Biochemist: The target is the DNA mismatch repair protein MutS from Acidobacteriota, possibly a single domain of it.

Target: MTASEDDDFDPNDPFPDPVEIEITDVFDLHTIPPRQVKAVVEEYLLEARARGFTSVRIIHGKGIGVQRDLVRSILARTSWVLSWTDAPPDAGGLGATIVHLDNTMD

Starting minibinder: EEFFEFFYEEIDEDPPFGLVVLGVTPDGITYIRYRGRTFRVLVRNLSPFMRVQIKQKLDEIIAREEAQ

Modelled complex:
Amino acid sequence: MTASEDDDFDPNDPFPDPVEIEITDVFDLHTIPPRQVKAVVEEYLLEARARGFTSVRIIHGKGIGVQRDLVRSILARTSWVLSWTDAPPDAGGLGATIVHLDNTMD
Amino acid sequence: EEFFEFFYEEIDEDPPFGLVVLGVTPDGITYIRYRGRTFRVLVRNLSPFMRVQIKQKLDEIIAREEAQ
């Protein structure tokens, strides 16, 4: 090894490249305790809008609909959410909600 | 106490989503203890939303390693 000097080499590095977090247009909240859903969903919607997404899918789970209703109550109060629908079956069906965002102005 | 315990900037008795922040380097690398392991994570903040993203990514990494 002759080319790399100060940052290219560590054949036994126990901590290789740091884990990078990718924020996408899909957000899975099914593991979130209900008491935290509001804050987490509100923050996700802001982050998604800032990243230019116009359509996102929020995965909340099927169950008896408690998380789904919490999510949709937040959507109804968010002025820049244009609409939402159930996800198609291959994207989560009743366990997920597709949300359309107004990304033109806030 | 051992050296890695010296990195604690705060002590989380009930850490959000099971993520214990050990410290942050000057170049923005966050050291996180999760499910008995230590991870280096590149993030700009530790909001509740970001902690969920970190948890989900680390769960994927752990599952992938266990499947191999």

Structural biologist: All structures and binding effects here are model predictions, so experiments might show something different.

Biochemist: Would I regret ordering F to Y at position 17 with V to Y at position 41? Binder F17 touches target I32 and Q36, and V41 rests on target I21.

Structural biologist: Probably; predicted binding gets worse, and the mutant has no reliable placement. Tyrosine may be too bulky for valine's spot on the strand, but either substitution could be responsible.

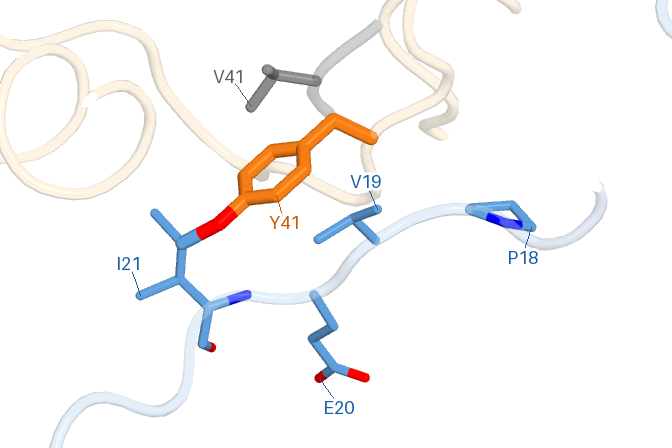
V to Y at position 41 near target P18 to I21, with the old side chain gray, the new one orange and the target blue. Here and below, any dashes link polar atoms that lie close in one sampled model; a bond that most other predictions lack is treated as absent in the text.

Biochemist: Does E to Q at position 1, which has no lasting target contact, beat the parent, our best design so far?

Structural biologist: No, they're predicted to be on par. Glutamine makes no contact either, so that terminal charge seems unimportant.

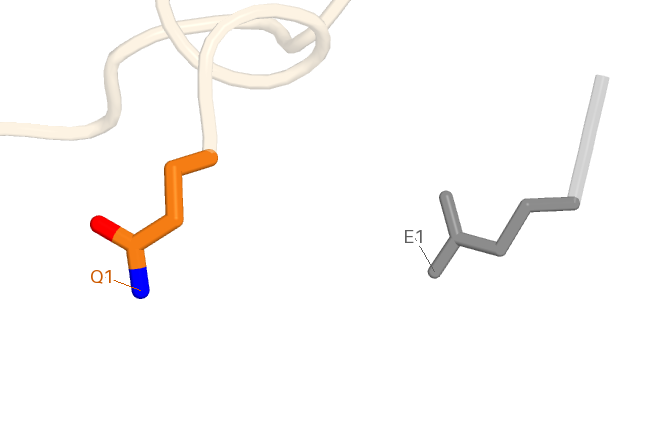
E to Q at position 1, with no target residue nearby.

Biochemist: Hypothetically, would Q to R at position 56 make binding worse or better? This helix residue lies against target D28 and hydrogen-bonds to its backbone.

Structural biologist: Far better, the model says, and this becomes the parent. Arginine bonds to the backbone of both target D28 and H30, probably because it reaches further and has more hydrogen-bond donors. Elsewhere, binder N45 gains a bond to target E47, while S47 and F49 lose theirs to target E43.

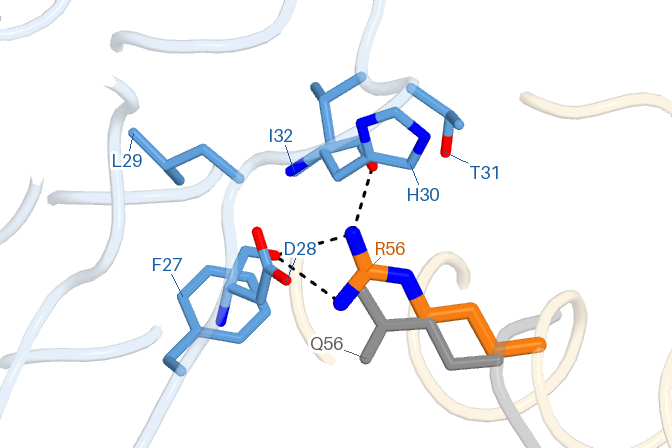
Q to R at position 56, beside target F27 to I32.

Biochemist: I'm thinking about V to Y at position 41 with L to Y at position 58. They touch target I21 and V19, respectively. Worth it?

Structural biologist: Probably not; predicted binding falls sharply, with no trustworthy docking. Two large rings may overcrowd this aliphatic patch.

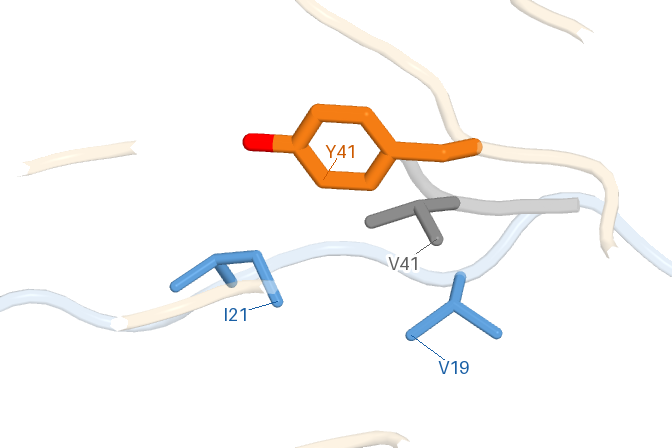
V to Y at position 41, near target V19 and I21.

Biochemist: Would I regret R to A at position 40 with R to K at position 56? Binder R40 touches target F15 and P18 and bonds to the backbone of P16 and V19. R56 holds the target's D28 and H30 backbone.

Structural biologist: Very likely; computed binding is much worse, and the placement becomes uncertain. Alanine can't replace arginine's packing or side-chain bonding, and lysine has fewer donors, so both anchors may suffer.

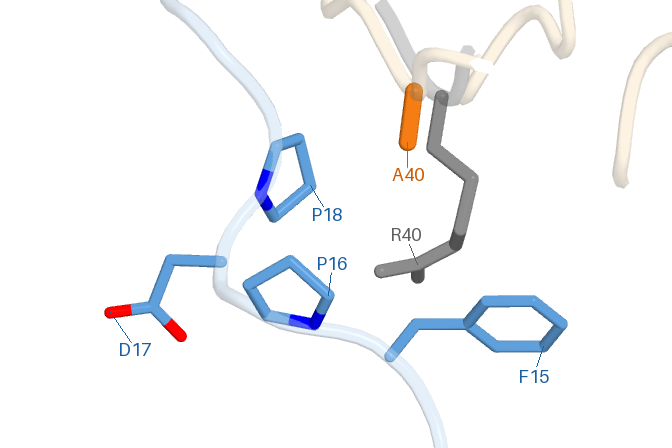
R to A at position 40, beside target F15 to P18.

Biochemist: Is F to N at position 17 with F to R at position 49 better than the parent? F17 now touches target P33 and Q36. F49 nestles among target I23, F27, V40, E43, Y44 and E47.

Structural biologist: No, it's predicted to be far poorer, with no dependable binding geometry. Burying a charge in that largely hydrophobic pocket is probably costly, even with glutamates nearby, though losing F17 may contribute.

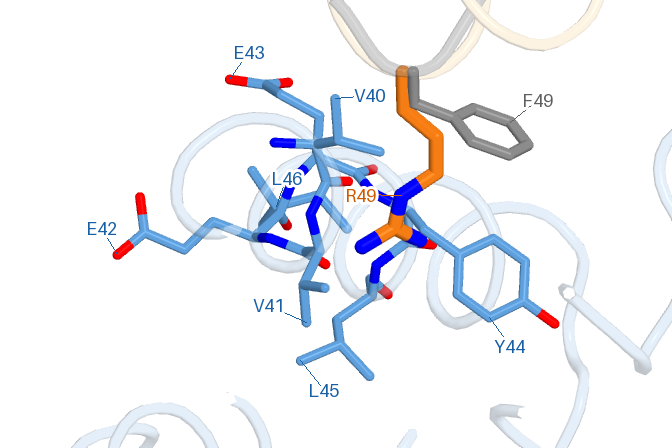
F to R at position 49, overlaid on the parent's pose beside target V40 to L46.

Biochemist: Would E to P at position 2 with P to E at position 48 make binding worse or better? Binder E2 has no stable contact, while P48 touches target A39 and V40.

Structural biologist: Better, by prediction, and both carry forward. P2 stays clear of the target, but the backbones of binder E48 and F49 now bond to target E43, while N45 loses target E47. Replacing proline plausibly frees a backbone NH at the start of the helix for that carboxylate.

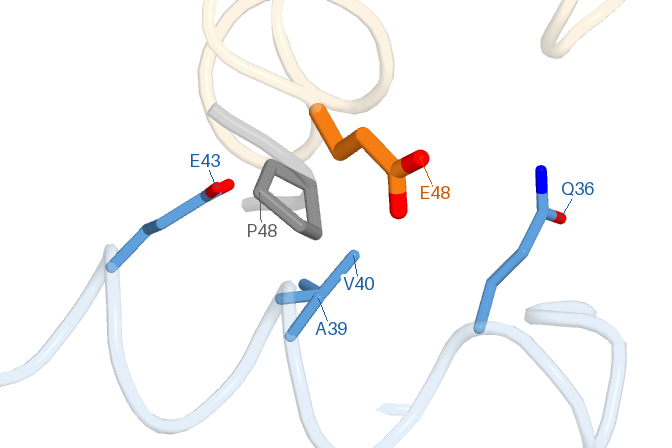
P to E at position 48, near target Q36, A39, V40 and E43.

Biochemist: Is D to N at position 14 with F to L at position 49 worth trying? Binder D14 forms a salt bridge with target R35, and F49 fills its pocket.

Structural biologist: Probably not; binding is predicted to fall. The salt bridge disappears, leucine misses target V40, and binder V52 loses target F27. Lost charge pairing, a less complete fit, or both could explain it.

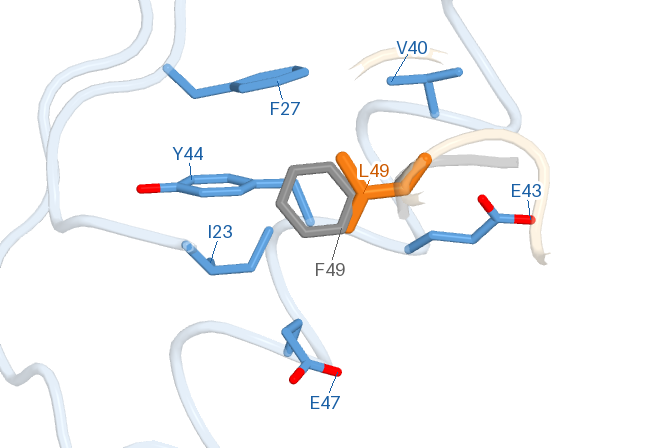
F to L at position 49, among target I23, F27, V40, E43, Y44 and E47.

Biochemist: Would I regret F to W at position 49 alone, in that same pocket?

Structural biologist: Probably; modelled binding is far worse. Tryptophan keeps phenylalanine's contacts, but binder M50 loses target I23 and V52 loses target F27. The larger ring may wedge the helix away.

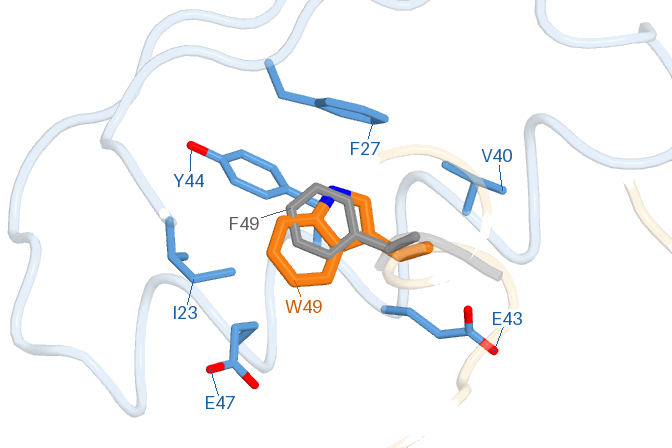
F to W at position 49, among target I23, F27, V40, E43, Y44 and E47.

Biochemist: Does P to E at position 2 with F to L at position 6 beat the parent? Neither position engages the target.

Structural biologist: No, they're predicted to be level, and neither new residue makes contact. Since undoing P2 costs nothing apparent, position 48 probably supplied the earlier gain.

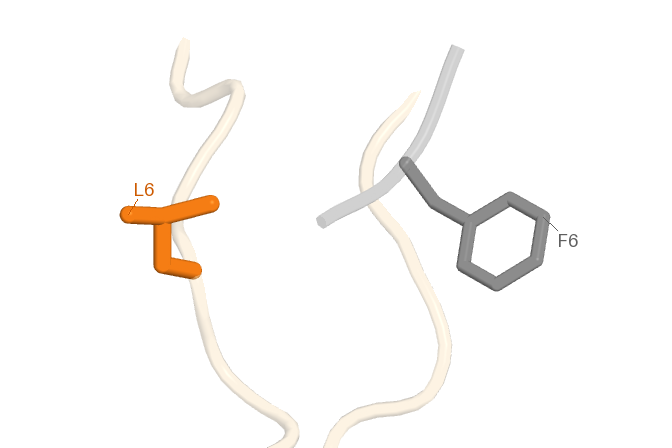
F to L at position 6, with no target residue nearby.

Biochemist: Would R to Q at position 40 with F to Q at position 49 hurt or help? R40 lies along target P16, P18 and V19, and F49 occupies the pocket.

Structural biologist: It hurts badly in the prediction, leaving no credible placement. Glutamine probably replaces neither arginine's reach nor phenylalanine's hydrophobic surface, though I can't divide the blame.

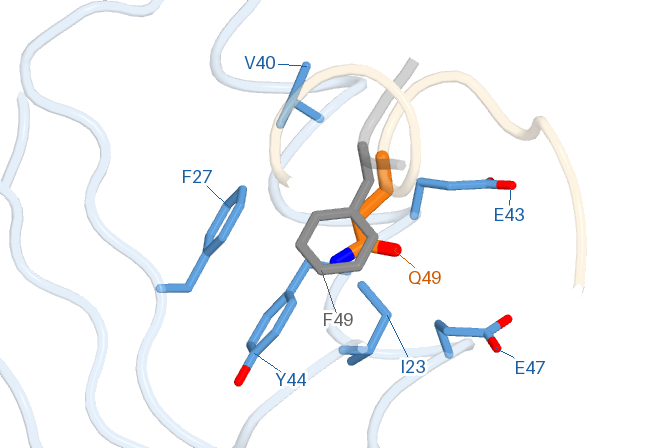
F to Q at position 49, among target I23, F27, V40, E43, Y44 and E47.

Biochemist: I'm considering V to A at position 52 with K to M at position 57. V52 meets target F27, I32 and V40, and K57 lies across target V19 and I21. Worth it?

Structural biologist: Probably not; a steep drop in binding is predicted. Methionine keeps lysine's contacts, but alanine only grazes target I32. Binder R56 also loses target H30, and V41 and L58 lose their packing, despite new bonds to target E47. I suspect alanine leaves a cavity that unsettles the helix.

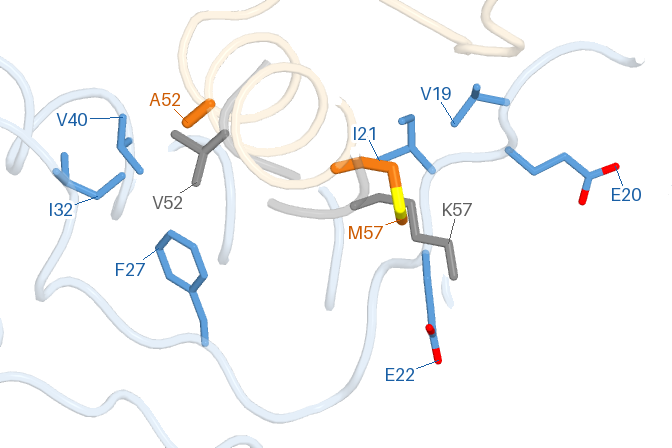
V to A at position 52 and K to M at position 57, near target V19 to E22, F27, I32 and V40.

Biochemist: Would I regret V to Q at position 24, a strand residue off the interface?

Structural biologist: Not really; predicted binding is essentially unchanged. Glutamine doesn't reach the target either.

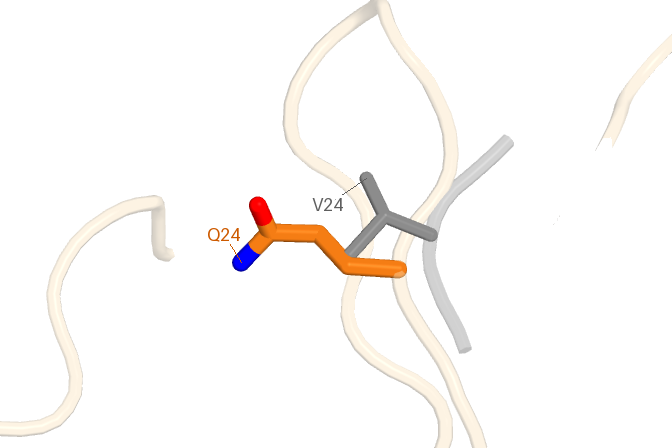
V to Q at position 24, with no target residue nearby.

Biochemist: Is V to G at position 43 with Q to L at position 53 an improvement? Binder V43 brushes target I21, while Q53 touches I21 and bonds to the target's E22 backbone.

Structural biologist: No, predicted binding is comparable. Glycine makes no contact, and leucine keeps target I21 while trading the bond for target F27. The gains and losses may cancel.

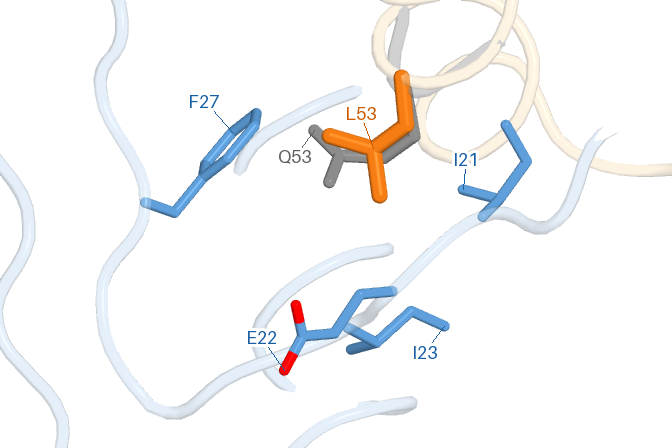
Q to L at position 53, near target I21, E22, I23 and F27.

Biochemist: Would V to I at position 41 with R to K at position 56 be worse or better? V41 touches target I21, and R56 grips the target's D28 and H30 backbone.

Structural biologist: Worse, according to the model. Isoleucine adds target V19, but lysine holds no steady contact, and binder V52 and L58 lose target F27 and V19, respectively. That suggests position 56 needs arginine's hydrogen bonding rather than just a positive charge.

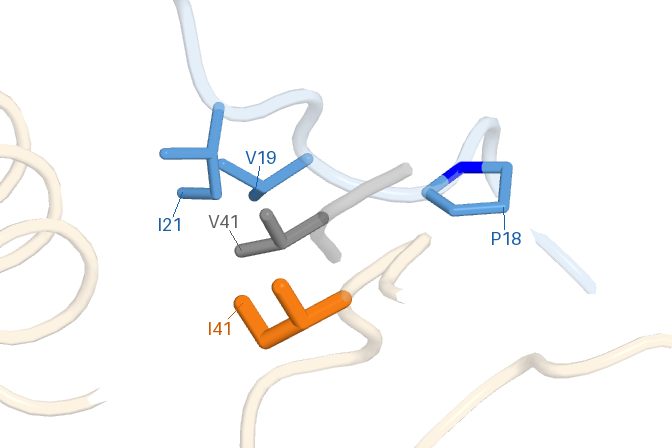
V to I at position 41, near target P18, V19 and I21.

Biochemist: What about L to A at position 42, whose backbone pairs with that of target V19? Worth it?

Structural biologist: Not for binding; no change is expected. Alanine keeps the pairing, which needs only main-chain atoms.

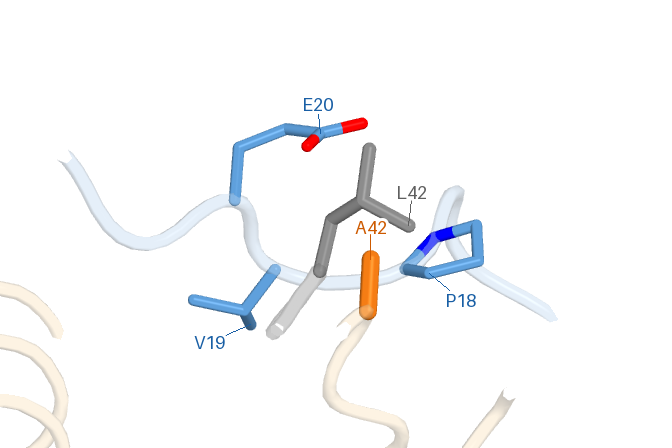
L to A at position 42, beside target P18, V19 and E20.

Biochemist: Would I regret E to V at position 10, in a loop without lasting target contact?

Structural biologist: Not really; computed binding stays about the same. Valine makes no contact, and the shifts elsewhere, including binder N45 regaining target E47 and V52 losing target F27, seem to balance out.

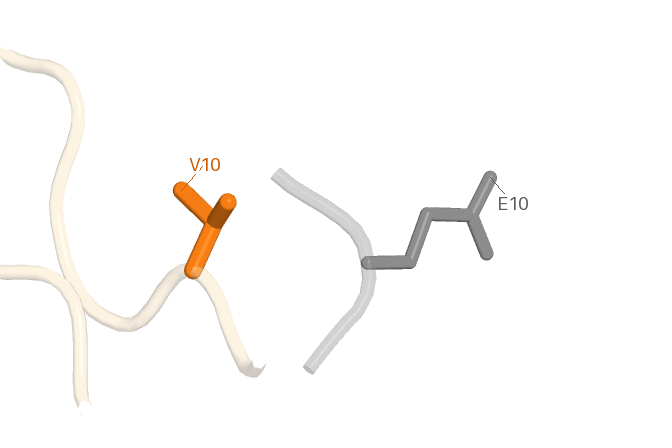
E to V at position 10, with no target residue nearby.

Biochemist: Does E to Q at position 1 with L to V at position 46 beat the parent? Neither position steadily touches the target.

Structural biologist: Yes, it's predicted to be the better binder, and becomes the parent. Neither new residue makes a stable contact, so contacts don't explain it. Q1 alone was neutral earlier, hinting that V46 matters, perhaps by shaping the loop before the helix.

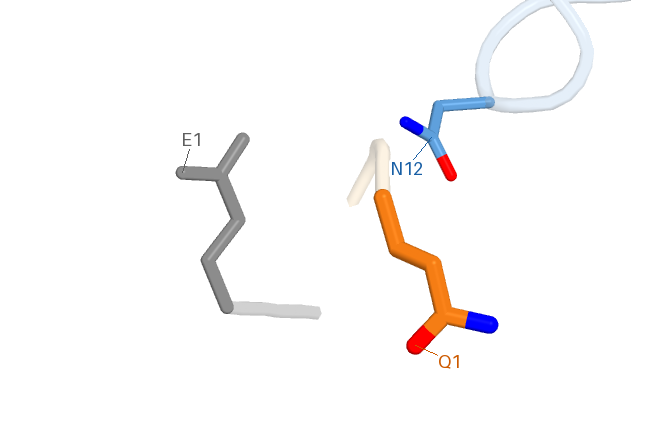
E to Q at position 1, in an overlay near target N12.

Biochemist: Would L to R at position 42 with S to P at position 47 make binding worse or better? L42 pairs with the target's V19 backbone, and S47 touches target E43.

Structural biologist: Worse, as modelled. Arginine keeps the pairing, touches target P18 and forms a salt bridge with target E20, while proline still touches E43. The contacts don't account for the drop; proline may strain the entry to the helix.

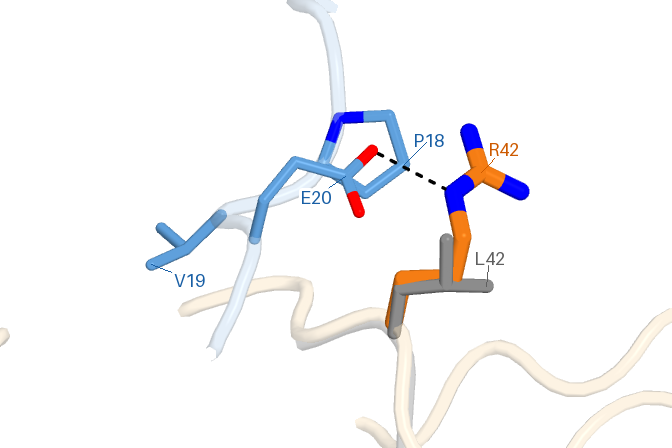
L to R at position 42, beside target P18, V19 and E20.

Biochemist: Which design comes out best?

Structural biologist: The one carrying Q1, P2, V46, E48 and R56. It has a confidently modelled interface and is predicted to bind far better than the start.

Final design: QPFFEFFYEEIDEDPPFGLVVLGVTPDGITYIRYRGRTFRVLVRNVSEFMRVQIKRKLDEIIAREEAQ

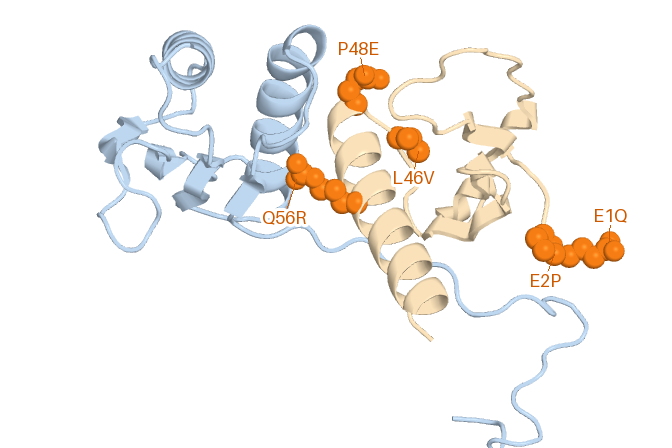
The final complex, with the target pale blue, the binder pale orange and the substituted side chains as orange spheres.

Biochemist: What does this target want from a binder?

Structural biologist: The predictions favor phenylalanine at binder position 49, in the pocket around target I23, F27, V40 and Y44, with valine beside it at 52. They favor arginine at 56 for the target's D28 and H30 backbone, and a free backbone NH at 48 for target E43. Along the binder's strand, keep R40 against target P16 and P18, the backbone pairing with V19, and compact V41 on target I21. Positions 42 and 53 look more forgiving.

Avoid tryptophan at 49. With less certainty, since they came in pairs, also avoid smaller or polar residues there, tyrosine at 41, lysine at 56, proline at 47, and shortening R40 or V52. An extra salt bridge doesn't guarantee better predicted binding.